Researcher: The binder covers a surface made mostly of loops, plus a short helical stretch, on Cu-Zn superoxide dismutase from Ceratitis capitata.

The target sequence is: VVKAVCVINGDVKGTVHFEQQDAKSPVLVTGEVNGLAKGLHGFHVHEFGDNTNGCTSAGPHFNPYGNSHGAPSDLNRHLGDLGNIEASGDGATKVEISDKLITLFGENSIVGRTIVVHADPDDLGKGGHELSKTTGNAGARLGCGVIGICKI

The starting minibinder, 80 residues long, is: SRYMRIYREMMRRIKVIAAKSEGEQERLLEELVAWAFAQGATLDEVGSMVEDAQPLLPPEGKERAHSVLARFQRELKRRQ

A model of the two together, with the target as the first chain:
Amino acid sequence: VVKAVCVINGDVKGTVHFEQQDAKSPVLVTGEVNGLAKGLHGFHVHEFGDNTNGCTSAGPHFNPYGNSHGAPSDLNRHLGDLGNIEASGDGATKVEISDKLITLFGENSIVGRTIVVHADPDDLGKGGHELSKTTGNAGARLGCGVIGICKI
Amino acid sequence: SRYMRIYREMMRRIKVIAAKSEGEQERLLEELVAWAFAQGATLDEVGSMVEDAQPLLPPEGKERAHSVLARFQRELKRRQ
Repeated sequence: VVKAVCVINGDVKGTVHFEQQDAKSPVLVTGEVNGLAKGLHGFHVHEFGDNTNGCTSAGPHFNPYGNSHGAPSDLNRHLGDLGNIEASGDGATKVEISDKLITLFGENSIVGRTIVVHADPDDLGKGGHELSKTTGNAGARLGCGVIGICKI
Repeated sequence: SRYMRIYREMMRRIKVIAAKSEGEQERLLEELVAWAFAQGATLDEVGSMVEDAQPLLPPEGKERAHSVLARFQRELKRRQ
């Protein structure tokens, strides 16, 4: 089993935990994000664990296989495409995701990369917008953090 | 890094472009996007930069940047 953690900082703040039993298991993504306006917010793994220029230095979505942006349920998606988290607007937003494509093992592990929470909904590649197939038209980067290994 | 060098130049030039007339904005945005691809930026990278740049542009400038990106997306698909 591998566990990882991400402390999100920026205009929004939170902690997100990752757990994977083995390389063939889904990654369980759990935690909380505070400060989000009511509604859907894009939630993605970005390529670089480089936060030297805030969230912008984290680069684009993590996409080692060269796919287009999509929904978590799509086969054609960025590896980092975790879809949306939904804020009630009345406190902490719960993160509860089980994803079969991200991994904490091997060369395409998300450890050392960055989680970014966005201002707007991710259109999941289906918005018909010029940005739909690259970013999901999810807008500004509200908060981010590097994913690090944590104690089991 | 190469990403941040391209990113910073993109944002700097977009700020200048945002102050130009509407007619000039489209031409200058096309030149800028073409420049970024010539520097080796990927479609995902340019898409991310355009998304981050949206607050720097007036509404018509956003539409022109999106239109320019869409044209390059179509050309890249034709080569596949």

How do they meet?

Modeller: All structures and binding outcomes here are computed, and none has been measured. Binder helix 1 lies against target F48, N53, T56, S57, G59 and P60. Helix 3 reaches from target P60, N63 and H78 to the loop spanning L131 to R141, and helix 4 rests on target H129, E130 and L131.

Researcher: Binder H66, in helix 4, touches those three residues. Where does H66L land relative to the start?

Modeller: Above it in predicted binding, so it becomes the best design so far. L66 keeps the same partners, though binder V50 loses contact with target L131. A nonpolar side chain probably suits the patch around L131 better.

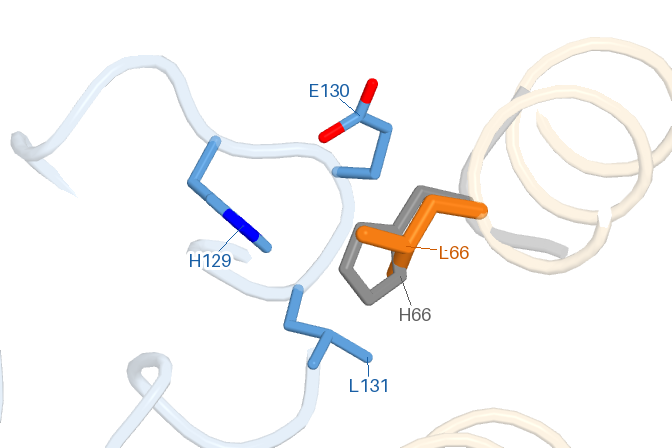
H66L beside target H129, E130 and L131, with the old side chain gray, the new one orange and target residues blue. In every panel, a dashed line is a polar contact in that particular model; the text goes by what most predictions agree on, which may be fewer bonds.

Researcher: In helix 1, Y7 rests on target T56 and R8 grazes target N53. Does Y7H/R8N make the binder stickier?

Modeller: No, it is predicted to be less sticky. H7 and N8 keep similar contacts. The smaller ring may cover T56 less well, or asparagine may weaken the helix, but the effects can't be separated.

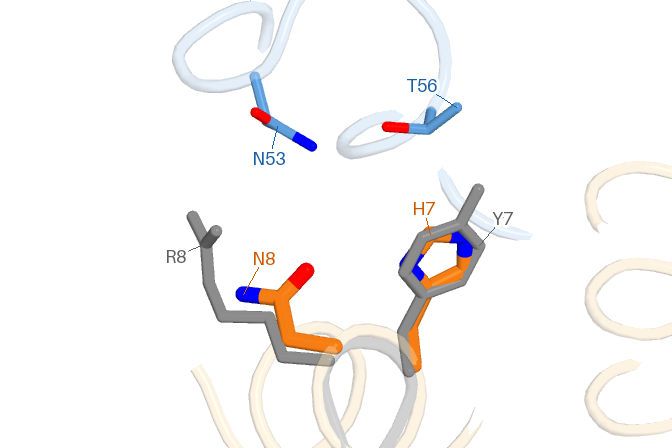
Y7H/R8N with target N53 and T56.

Researcher: Binder M4, also in helix 1, lies against target N53 and S57. Does M4V improve binding, or is it a liability?

Modeller: It's a predicted liability. V4 keeps S57 but loses N53, suggesting that short, branched valine lacks the reach this position needs.

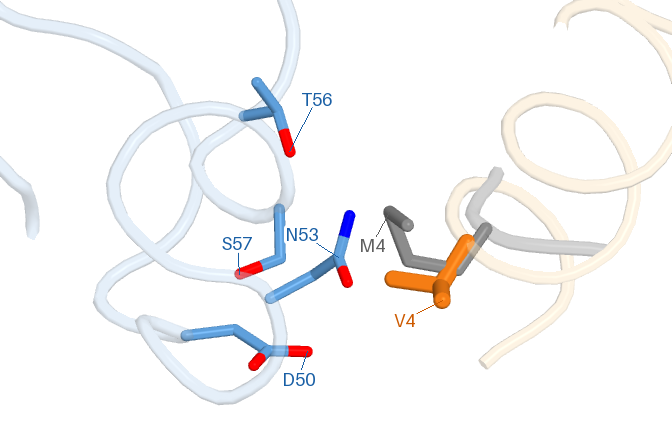
M4V with target D50, N53, T56 and S57.

Researcher: Q73 in helix 4 hydrogen-bonds to the backbone of target E130. Is Q73R worth synthesizing for tighter binding?

Modeller: No, it is expected to bind far worse. R73 only brushes E130, and binder Y3 loses target P60. Glutamine's amide seems well placed for a backbone bond that the longer arginine misses.

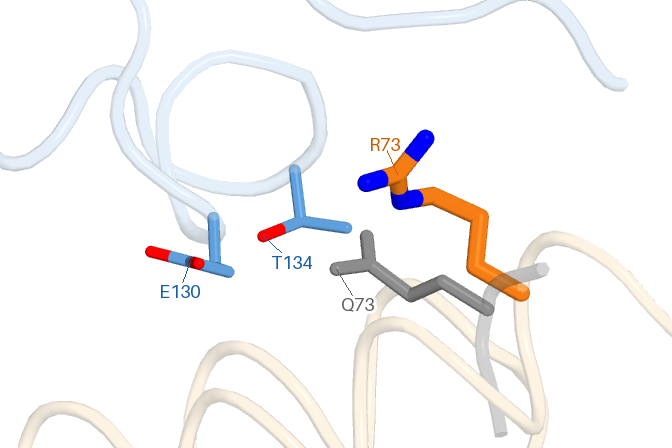
Q73R with target E130 and T134.

Researcher: D44 in helix 3 hydrogen-bonds to target N63 and H78, while binder M4 touches target N53 and S57. Where does M4W/D44Y land?

Modeller: Below the best design so far, as computed. W4 keeps methionine's partners. Y44 gives up both hydrogen bonds, instead meeting target N67, S68 and T134 and bonding to S68. That exchange may be the cost, though tryptophan could contribute.

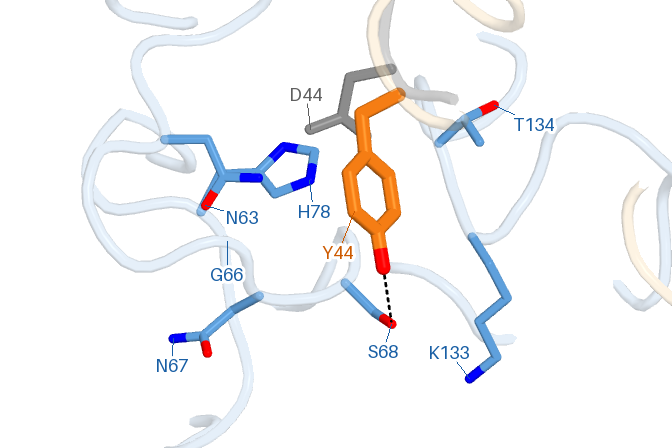
D44Y with target residues including N63, N67, S68, H78 and T134.

Researcher: L43 in helix 3 touches target T134, and binder L66 covers target H129 to L131. Does L43F/L66H make it stickier?

Modeller: No, less sticky in the predictions. F43 keeps T134 and H66 adds a hydrogen bond to H129, but binder Q73 loses its backbone bond. This fits the earlier preference for leucine at 66, without telling us what F43 does alone.

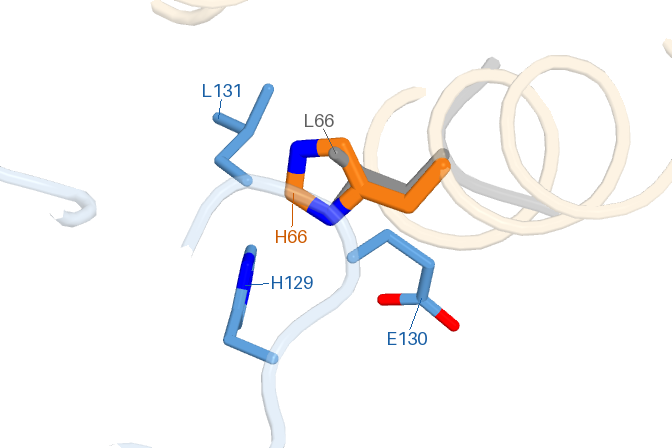
L66H with target H129, E130 and L131.

Researcher: Does D44S, replacing the aspartate bonded to target N63 and H78, help or hurt?

Modeller: It's a large liability for predicted binding. S44 makes only glancing contacts, and binder L43 loses target T134. Serine is polar, but probably too short to replace the carboxylate's hydrogen bonds, and it lacks the charge.

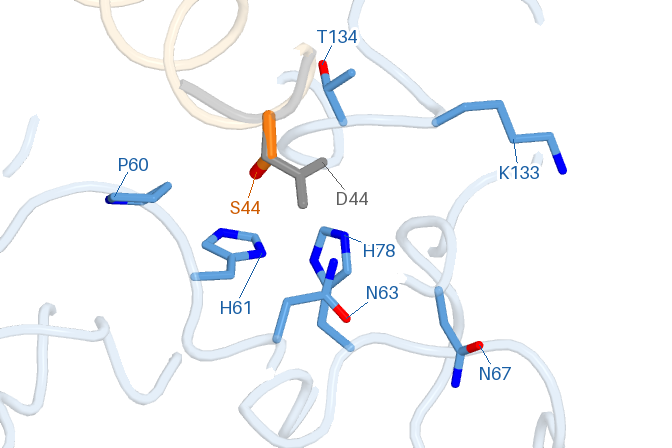
D44S with target residues including P60, H61, N63, H78 and T134.

Researcher: P58, in a binder loop, has no stable target contact, while Q73 bonds to the target's E130 backbone. Is P58G/Q73A worth making?

Modeller: No, it is predicted to bind worse. A73 touches E130 but cannot form that bond, and several other contacts shift. The missing bond or a floppier glycine loop could be responsible.

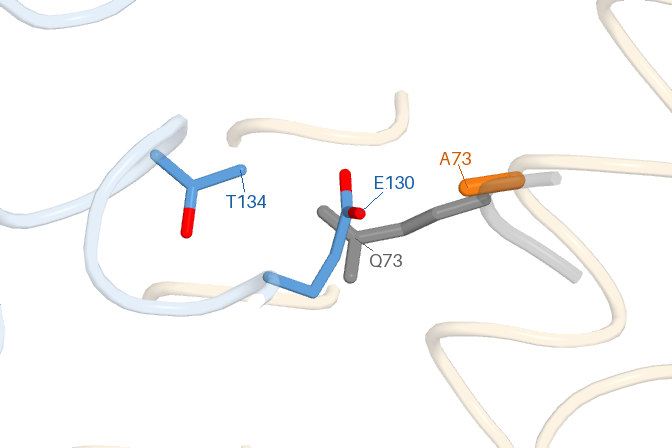
Q73A with target E130 and T134.

Researcher: In helix 3, E51 touches target L131 and hydrogen-bonds to T135 and the backbone of A138 and G139. Binder E45 lies on target P60, near the like charge of target E47. Binder M4 and D44 have the contacts described earlier. Where does M4Q/D44M/E45K/E51Y land?

Modeller: Far below, with no reliable predicted placement of the binder, so new contacts can't be read. Removing the hydrogen bonds of both D44 and E51 is a plausible cause. Whether relieving the repulsion at E45 could help remains open.

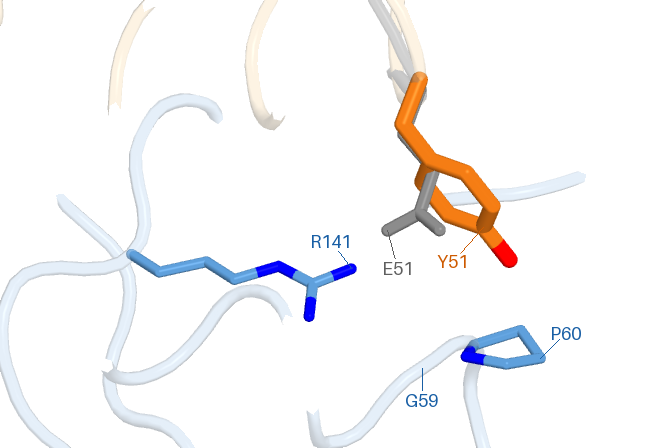
E51Y with target G59, P60 and R141, the old binder overlaid on the new pose.

Researcher: A34 in helix 2 and E60 in helix 4 make no lasting target contact. Does A34E/E60K make the binder stickier?

Modeller: No, about equally sticky as modelled. Neither new residue engages the target, which probably explains why the charges are tolerated. The best design so far still carries only H66L.

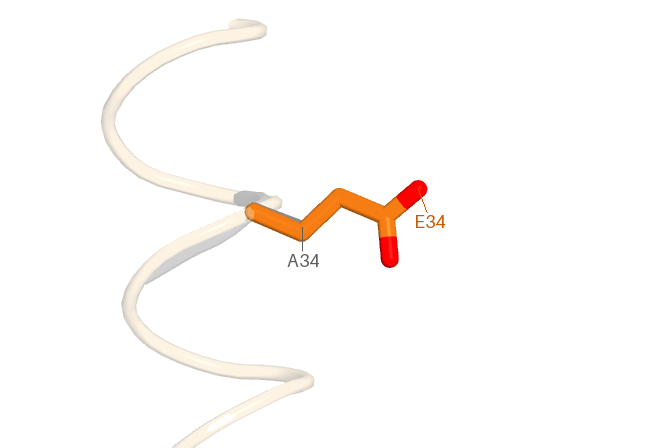
A34E, with no target residue near enough to draw.

Researcher: In that design, D52 in helix 3 grazes target T56 and R141, and binder L66 covers target H129 to L131. Is D52E/L66M an improvement or a liability?

Modeller: Neither; predicted binding is about level, so it isn't kept. E52 hydrogen-bonds to T56 and forms a salt bridge with R141, while nonpolar M66 keeps leucine's partners. The added contacts bring no evident gain, perhaps because flexible side chains cost more to hold still.

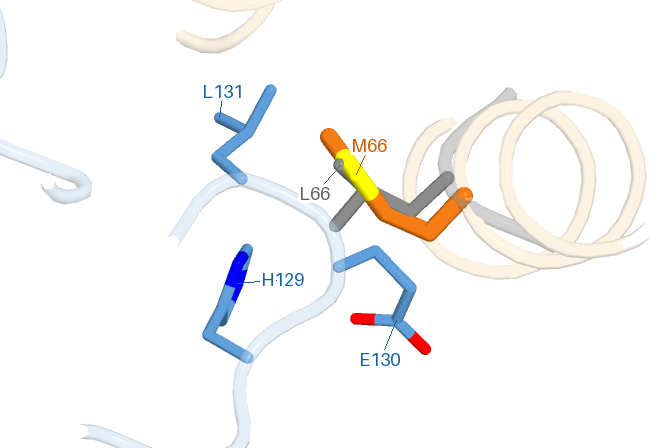
L66M with target H129, E130 and L131.

Researcher: Binder E22, in helix 2, and P58 have no regular target partners. L43 meets target T134, and L66 meets target H129 to L131. Is E22P/L43W/P58G/L66V worth synthesizing?

Modeller: No, weaker binding is expected. W43 only skims E130 and T134, while V66 keeps its partners. Binder K62 gains a hydrogen bond to target N137, but binder Q73 loses its own. Tryptophan may fit poorly and proline may disturb the helix, though no mutation is isolated.

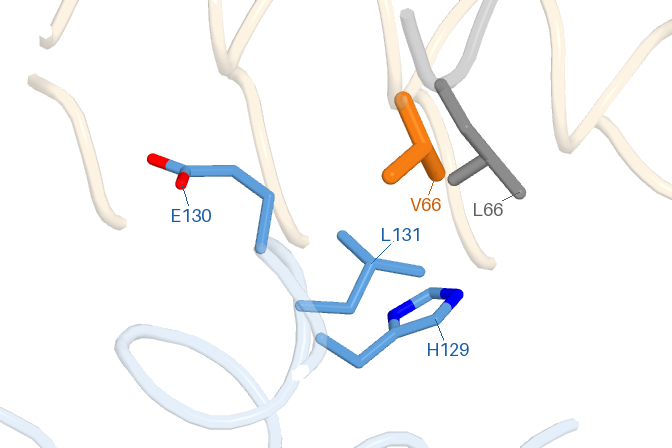
L66V with target H129, E130 and L131.

Researcher: Where does D52V land, given the aspartate's light contact with target T56 and R141?

Modeller: On par in the predictions, and it isn't carried forward. V52 brushes the same residues, suggesting that the charge here contributes little in this design.

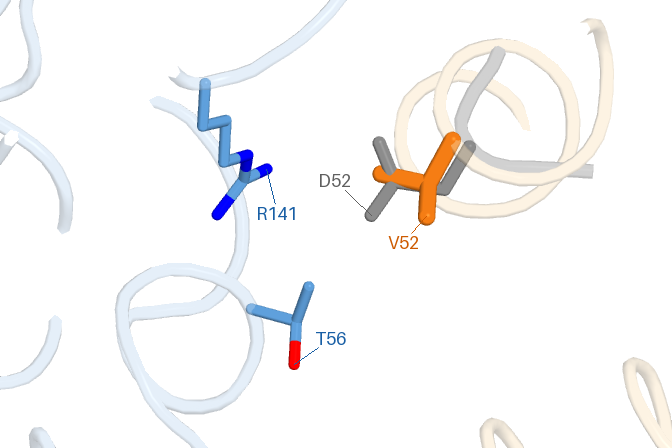
D52V with target T56 and R141.

Researcher: Y3 in helix 1 lies on target F48, G59 and P60, and binder R8 grazes target N53. In helix 3, S48 skims target P60, T135 and R141, and E51 bonds to target T135, A138 and G139. Does Y3Q/R8W/S48K/E51Y make it stickier?

Modeller: No, it is predicted to be far less sticky, and its docking is too uncertain to assign contacts. Losing Y3's ring, losing E51's bonds and putting lysine near the target's positive R141 could each contribute.

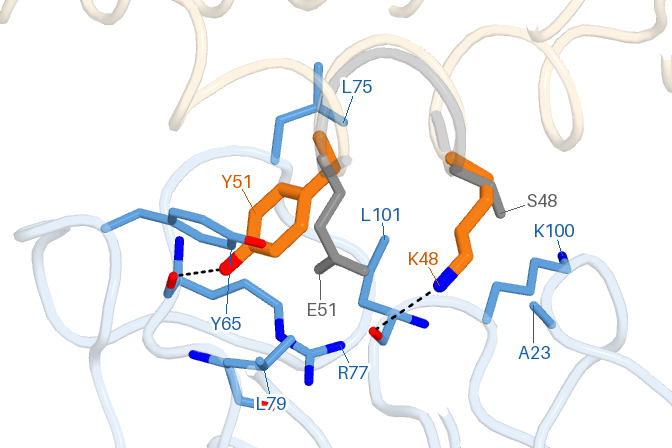
E51Y and S48K with target residues including Y65, R77 and L79, the old binder overlaid on the new pose.

Researcher: Neither P58 in the binder loop nor K77 in helix 4 consistently touches the target. Does P58S/K77E improve binding, or is it a liability?

Modeller: It improves predicted binding slightly and joins H66L in the best design so far. S58 and E77 don't engage the target either, so contacts don't explain the gain.

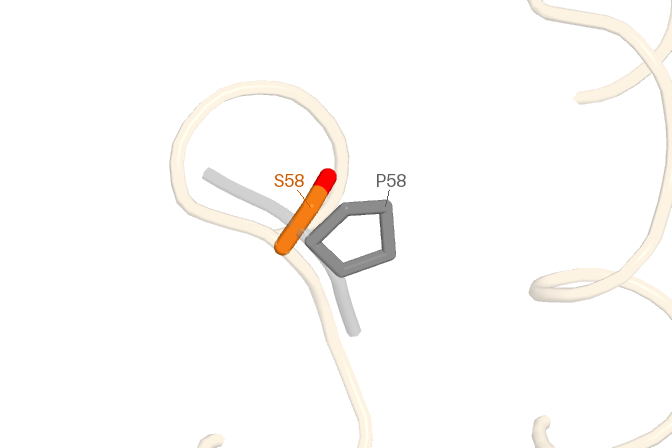
P58S, with no target residue near enough to draw.

Researcher: Binder S48 now rests on target P60, and L69 in helix 4 grazes target E130 and L131. Q54 in helix 3 and E63 in helix 4 lack stable target contacts. Is S48A/Q54L/E63K/L69F worth making?

Modeller: Probably not; predicted binding looks worse, with some doubt. F69 settles against target E130, L131 and T134, but A48 only skims P60 and L54 just reaches L131. Looser contact at P60 might offset the ring's extra packing.

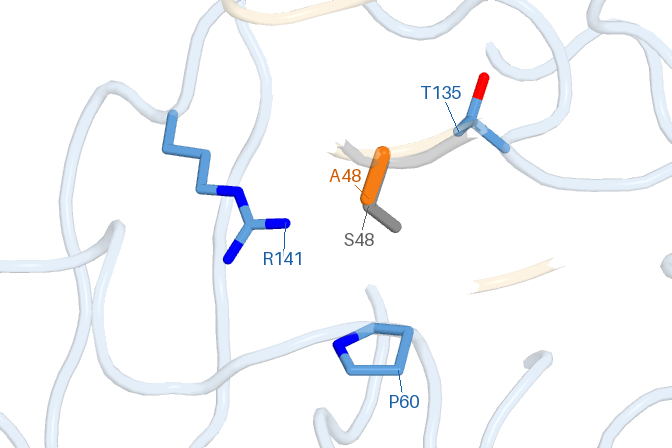
S48A with target P60, T135 and R141.

Researcher: I6 and R12 in helix 1 have no regular target partners. Binder L66 covers target H129 to L131, and Q73 now only brushes target E130, K133 and T134. Where does I6V/R12K/L66D/Q73R land?

Modeller: Below the best design so far, as computed. D66 hydrogen-bonds to the target backbone but stops packing against L131. R73 forms a salt bridge with E130 while sitting near the positive K133. Lost nonpolar contact and repulsion may outweigh the new bonds.

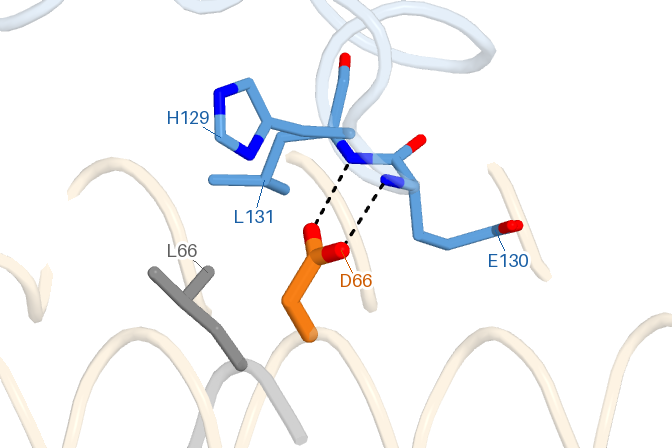
L66D with target H129, E130 and L131.

Researcher: Binder A36, in helix 2, and Q54 make no lasting target contact. S48 rests on target P60, and L69 grazes target E130 and L131. Does A36M/S48A/Q54L/L69F make it stickier?

Modeller: Yes, slightly stickier as predicted, and it is kept. A48 holds P60, F69 lies against E130 and L131, and L54 brushes L131. More nonpolar cover there may help. Yet the same three mutations probably fare worse with E63K in place of A36M. Neither of those positions has a steady target contact, so the difference has no clear explanation.

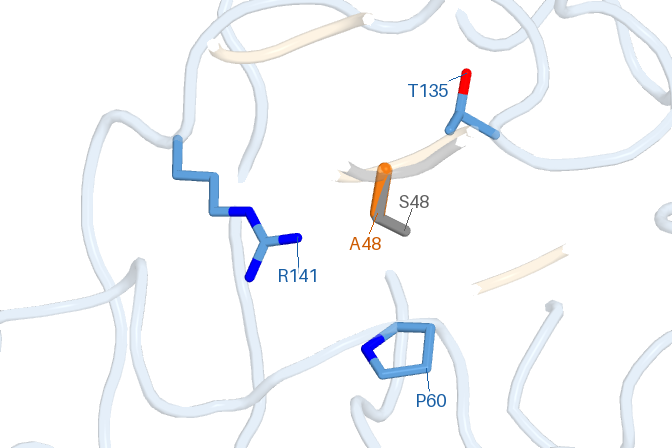
S48A beside target P60, T135 and R141.

Researcher: Which design is best overall?

Modeller: The one carrying A36M/S48A/Q54L/P58S/H66L/L69F/K77E. It is predicted to bind far better than the start, with a confidently modelled interface.

Its sequence is: SRYMRIYREMMRRIKVIAAKSEGEQERLLEELVAWMFAQGATLDEVGAMVEDALPLLSPEGKERALSVFARFQRELERRQ

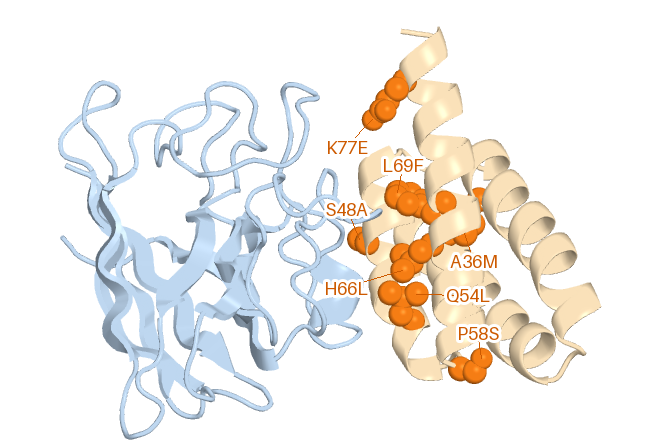
The final complex, with the target pale blue, the binder pale orange and side chains that differ from the start as orange spheres.

Researcher: What does this target want from a binder?

Modeller: The predictions favor two carboxylates on helix 3: D44 bonding to target N63 and H78, and E51 bonding to target T135 and the backbone of A138 and G139. The case for D44 is more direct, since E51 changes only alongside other residues.

On helix 4 they favor a nonpolar residue at 66, with leucine best supported, against target H129 to L131, and glutamine at 73 for the target's E130 backbone. Phenylalanine at 69 can extend that patch. On helix 1, long, unbranched M4 spans target N53 and S57, flanked by the rings of Y3 and Y7. The best design also keeps a small residue at 48 against target P60. Binder D52 forms a salt bridge with target R141 there, but that position appears tolerant.

The predictions argue against shortening M4 or D44 and against arginine at 73. Less directly, they disfavor aspartate at 66 and bulky replacements for either key carboxylate. An added hydrogen bond or salt bridge is not enough reason to expect tighter binding, especially when existing contacts are lost to make it.